# Antibody Fv variants against a Levilactobacillus ASCH domain-containing protein

The target is an ASCH domain-containing protein from Levilactobacillus: MTQSITTIYDDQLPTLLLALHPDATTAVLSGHKILEFRKRFFPRPFQAFVYTTGRGIQFFMRCGAAYQGPAATVAKLGTLVQHSNFAATMHYLGAGSTGIAVPIQATYRLTTTVTLADLRAVAPQVAVPQTYTFLDQPQRAELLTYLTQQSYDLHHQVDWHRRQPMVDALFS

The starting Fv, with its heavy chain (HC) and light chain (LC) each numbered sequentially: VH: QVQLQESGAGLVKPSETLSLTCGVAGGSISGYFWSWIRQPPGKGLEWIGEIRSRGRTNYNPSLKSRVTISVDTSKSQFSLKLSSVTAADTAVYYCAREEIYDGGMSALAYWGQGTLVTVSS VL: DIQMTQSPSILSASVGDRVTITCRASQSVSSYLAWYQQKPGKAPTLVIYDATTLQSGVPSRFSGTESGTEFTLTISSLQPDDFATYYCQQLARPPTTFGQGTKLEIK

Every structure and binding outcome here comes from computation rather than experiment.

## The CDR3 loops and their neighbours

What happens when LC arginine 93, in CDR-L3, is swapped to methionine?

Prediction: The swap is predicted to be harmful, so the starting Fv remains the template, the design on which new swaps are made. LC Arg93 only grazes target Ala66 and Gln68, yet the Met93 design cannot be placed reliably on the target. Such faint contacts do not explain the loss.

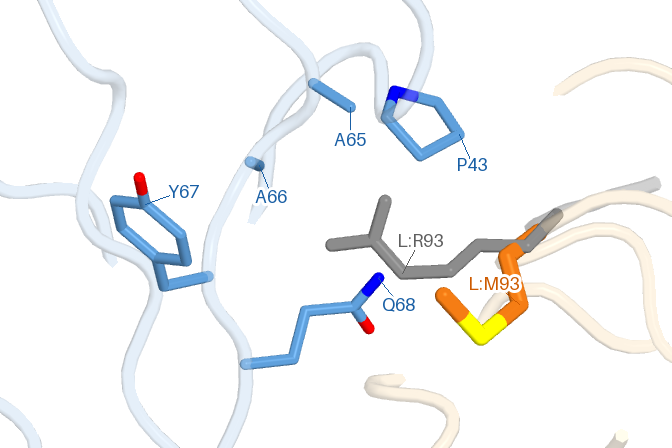
LC arginine 93 to methionine near target Pro43, Ala66 and Gln68, with the old side chain gray, the new one orange and target residues blue. Each close-up shows one of several predicted models, with close polar atoms joined by dashes; the text counts only contacts that most of the models share.

What about combining HC isoleucine 100 to leucine and aspartate 102 to tryptophan, in CDR-H3, with LC serine 28 to leucine and serine 31 to tyrosine, in CDR-L1?

Prediction: Together they are predicted to be harmful, and the template stays. HC Ile100 rests on target Phe134, while HC Asp102 lies against target Thr133, hydrogen-bonds to the Phe134 backbone and forms a salt bridge with Arg140. Both LC serines make only glancing contact. The new design has no dependable pose. Tryptophan cannot replace the charge pairing, which is a plausible cause, but no swap is isolated.

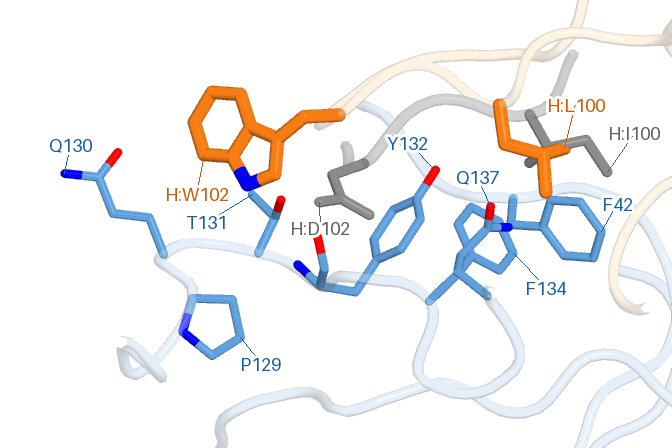
HC aspartate 102 to tryptophan and isoleucine 100 to leucine, near target Phe42, Tyr132 and Phe134.

How does a design fare with HC arginine 52 to tyrosine in CDR-H2, HC glutamate 98 to valine and isoleucine 100 to valine in CDR-H3, and LC threonine 96 to tyrosine in CDR-L3?

Prediction: This set is predicted to be harmless but no improvement, and it is not kept. HC Tyr52 trades a salt bridge with target Asp136 for a hydrogen bond, and covers target Gln12 and Leu13 as well as Pro14. HC Val98 gives up a salt bridge to target Arg44, which LC Tyr96 now packs against and hydrogen-bonds to. HC Val100 touches target Phe42 along with Phe134, while LC Tyr32 loses its packing against target Phe41 and Pro43. The gains and losses may cancel.

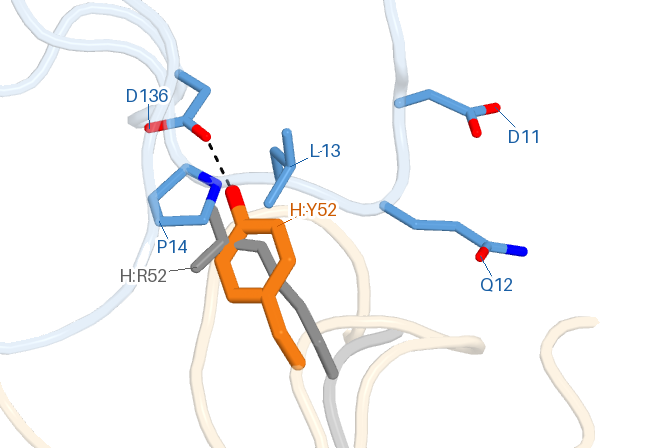
HC arginine 52 to tyrosine beside target Gln12, Leu13, Pro14 and Asp136.

What does HC glutamate 98 to alanine do by itself?

Prediction: It is predicted to be helpful, and this design becomes the template. The salt bridge to target Arg44 disappears and Ala98 makes no lasting contact, while LC Ser30 gains a hydrogen bond to target Gln68. HC Glu50 already pairs with that arginine, so a second acid nearby may cost more in repulsion and lost hydration than it returns.

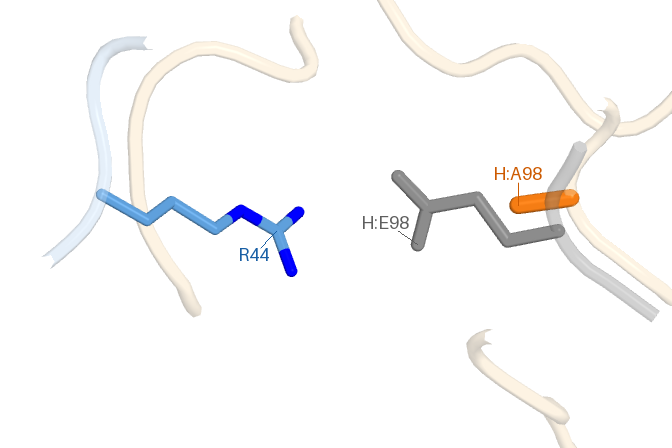
HC glutamate 98 to alanine beside target Arg44.

## The heavy chain at target Asp11 and Tyr132

What follows from swapping HC arginine 54, in CDR-H2, to asparagine?

Prediction: The swap is predicted to be very harmful and is dropped. Arg54 lies against target Asp11, forms a salt bridge with it and makes a backbone hydrogen bond to target Gln12. With asparagine, no convincing binding mode emerges. A shorter, neutral side chain probably lacks both the reach and the charge that this acidic loop favors.

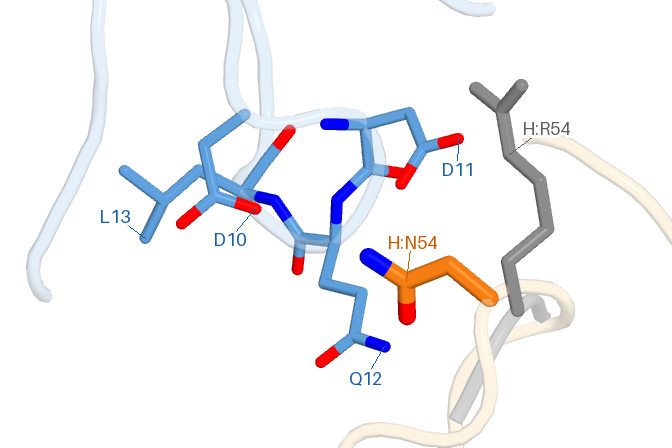
HC arginine 54 to asparagine, overlaid on the template's pose near target Asp10, Asp11, Gln12 and Leu13.

What if HC tyrosine 32 to serine in CDR-H1 joins HC aspartate 102 to leucine and glycine 104 to valine in CDR-H3, plus LC alanine 92 to lysine in CDR-L3?

Prediction: The template stands, as this combination is predicted to be very harmful. HC Tyr32 and LC Ala92 only brush the target. HC Asp102, however, engages target Thr133, Phe134 and Arg140, and the HC Gly104 backbone hydrogen-bonds to target Tyr132. The new design's placement is uncertain. Leucine removes a charge and branched valine may distort the loop, though the blame cannot be assigned to one swap.

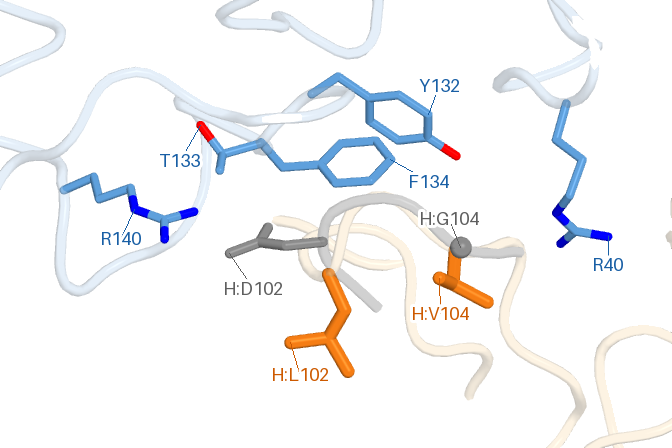
HC aspartate 102 to leucine and glycine 104 to valine, overlaid on the template's pose near target Tyr132, Thr133, Phe134 and Arg140.

## Around target Arg44 and Pro14

How does HC glutamate 50 to tryptophan, in CDR-H2, affect the design?

Prediction: It is predicted to be severely harmful and is not carried forward. Glu50 forms a salt bridge with target Arg44, and the Trp50 design finds no reliable pose. With alanine at HC 98, the swap removes the arginine's remaining acidic partner. The large ring may also be hard to fit.

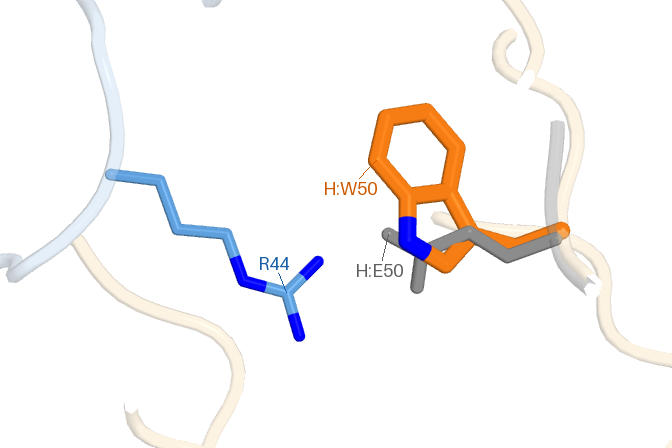
HC glutamate 50 to tryptophan, overlaid on the template's pose beside target Arg44.

And HC arginine 52 to phenylalanine, in the same loop?

Prediction: This swap is predicted to be helpful and enters the template. Arg52 touches target Pro14 and pairs with Asp136. Phe52 loses the salt bridge but nestles against target Leu13, Pro14, Phe134 and Asp136. Elsewhere, HC Phe33 gains contact with target Arg44, and LC Tyr32 with target Arg40. The largely nonpolar patch facing position 52 seems to suit an aromatic ring better than a charge.

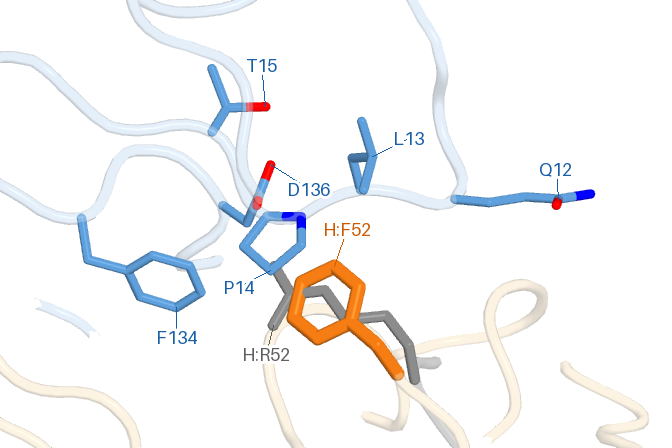
HC arginine 52 to phenylalanine among target Leu13, Pro14, Phe134 and Asp136.

What comes of HC glutamate 50 to tyrosine on this template?

Prediction: Tyrosine is predicted to be very harmful here, so Glu50 stays. The acid that pairs with target Arg44 is gone, and the complex cannot be modelled with confidence. As with tryptophan, leaving that arginine without a countercharge is a likely cause.

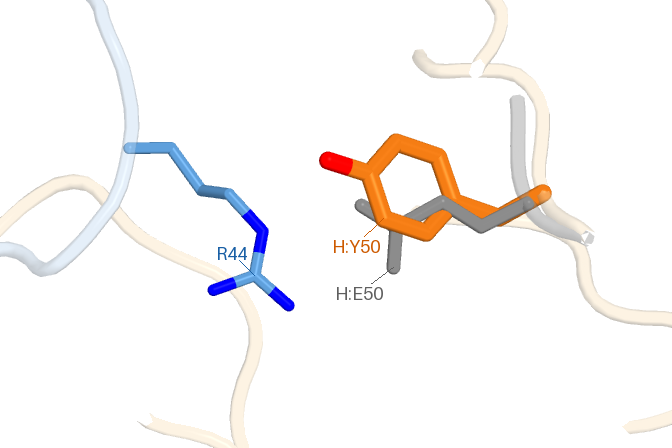
HC glutamate 50 to tyrosine, overlaid on the template's pose beside target Arg44.

What is the effect of swapping HC alanine 98 back to glutamate?

Prediction: The reversal is predicted to be harmful, and the template keeps Ala98. Glu98 regains its salt bridge with target Arg44, and HC Tyr32 picks up target Gln137. However, HC Met105 loses contact with target Pro43, and the LC Leu91 backbone loses a hydrogen bond to target Arg44. Again, two glutamates appear to serve this arginine less well than one.

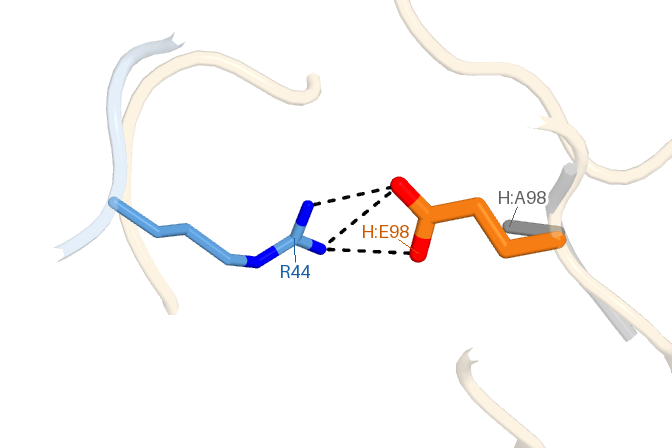
HC alanine 98 to glutamate beside target Arg44.

What happens when HC glutamate 50 to tyrosine, alanine 98 to glutamate and serine 106 to proline come together with LC threonine 96 to tyrosine?

Prediction: The combination is predicted to be helpful, and all four swaps pass into the template. The salt bridge to target Arg44 moves from HC 50 to HC Glu98. HC Tyr50 now packs against that arginine, as does LC Tyr96, where threonine hardly reached it. In CDR-H3, HC Pro106 meets target Phe42 and Arg44, whereas serine had no stable contact. Peripheral contacts shift too: LC Ser31 gains a hydrogen bond to target Arg40, while LC Ser30 loses its bond to target Gln68.

Two swaps predicted to be harmful alone thus belong to a favorable set. A reasonable inference is that target Arg44 prefers a single acid with rings packed around it, although the share of each swap is unknown.

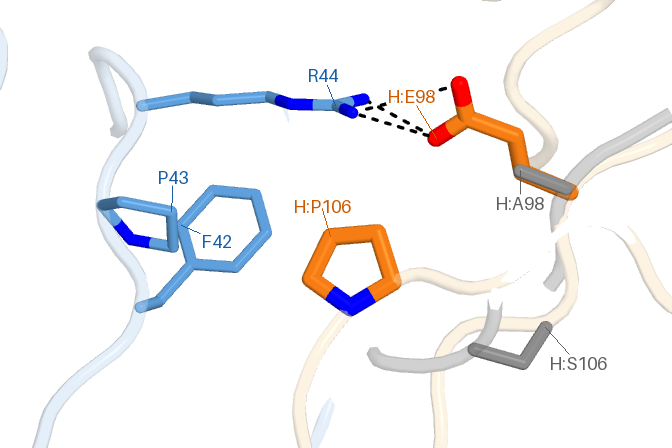
HC serine 106 to proline and alanine 98 to glutamate, with target Phe42, Pro43 and Arg44.

## The CDR1 loops

What does LC tyrosine 32 to isoleucine do in CDR-L1?

Prediction: It is predicted to be harmless, without a gain, so the template is unchanged. Tyr32 hydrogen-bonds to the target Phe41 backbone and leans on target Pro43, Gln68 and Ile100. Ile32 keeps only Pro43. LC Ser31 and Arg93 also lose hydrogen bonds. New contacts from HC Pro106 to target Pro43 and from LC Ser30 to target Gln68 may compensate.

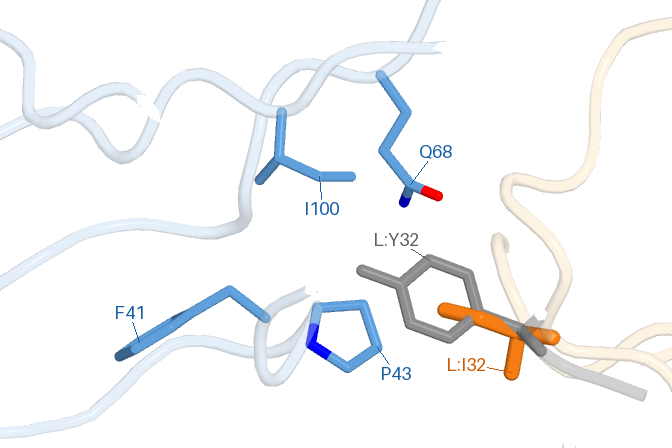
LC tyrosine 32 to isoleucine near target Phe41, Pro43, Gln68 and Ile100.

How about HC serine 30 to asparagine, in CDR-H1?

Prediction: The swap is predicted to be neutral and is left out. Serine skims target Asp136 and Pro138, and asparagine skims only Asp136, while HC Met105 slips off target Phe41. Position 30 probably lies too far out to matter much.

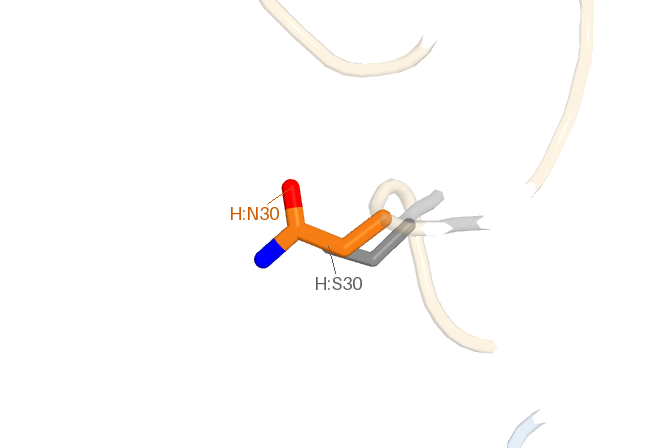
HC serine 30 to asparagine, with no target residue near enough to be drawn.

What results from LC serine 28 to threonine, in CDR-L1?

Prediction: Threonine is predicted to be harmless but no better, and serine stays. Both residues touch and hydrogen-bond to target Thr98. Threonine also reaches target Gly69, while LC Tyr32 loses contact with target Pro43. The shared hydroxyl likely preserves what this position contributes.

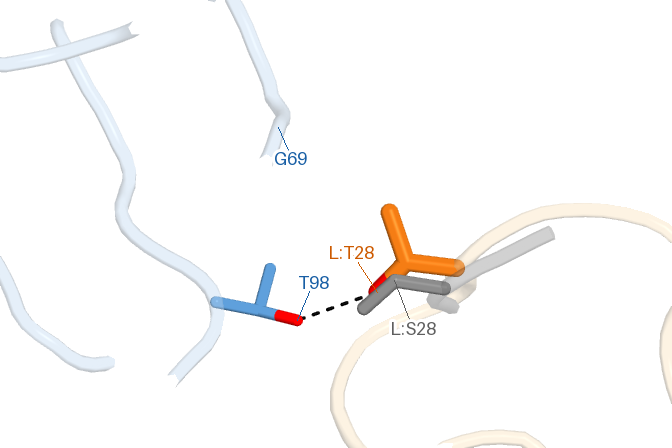
LC serine 28 to threonine beside target Gly69 and Thr98.

## The whole interface

The best design overall carries HC Tyr50, Phe52 and Pro106 and LC Tyr96, with HC Glu98 restored. Its interface is modelled confidently, and it is predicted to bind far better than the start.

Its sequence: VH: QVQLQESGAGLVKPSETLSLTCGVAGGSISGYFWSWIRQPPGKGLEWIGYIFSRGRTNYNPSLKSRVTISVDTSKSQFSLKLSSVTAADTAVYYCAREEIYDGGMPALAYWGQGTLVTVSS VL: DIQMTQSPSILSASVGDRVTITCRASQSVSSYLAWYQQKPGKAPTLVIYDATTLQSGVPSRFSGTESGTEFTLTISSLQPDDFATYYCQQLARPPYTFGQGTKLEIK

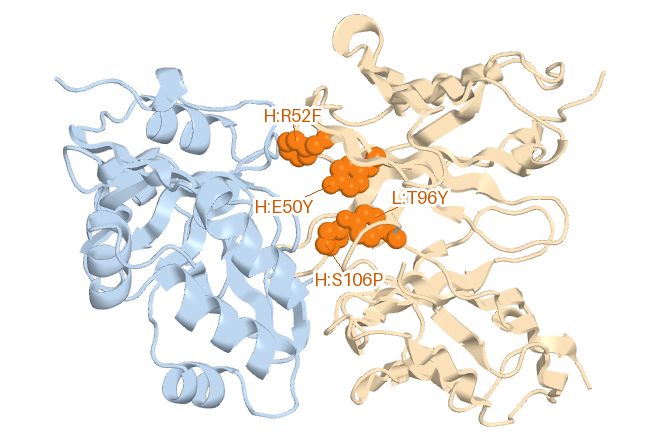
The final complex, with the target pale blue, the binder pale orange and side chains that differ from the start as orange spheres.

What does this target want from a binder?

The predictions favor one acidic partner for target Arg44, best supplied by HC Glu98 amid the rings of HC Phe33, Tyr50 and Pro106 and LC Tyr96. They favor phenylalanine at HC 52 against target Leu13 and Pro14, and arginine at HC 54 for target Asp11. The best design also retains HC Arg56 for target Asp10, HC Asp102 for target Arg140, and HC Gly103 and Gly104 along target Tyr132, though none of these is varied alone. LC 28, LC 32 and HC 30 tolerate the single swaps tried.

The predictions disfavor glutamate at both HC 50 and 98 and, more strongly, a ring at HC 50 with no acid at 98. They also argue against asparagine at HC 54, methionine at LC 93 and, less certainly, bulky nonpolar residues at HC 102 and 104.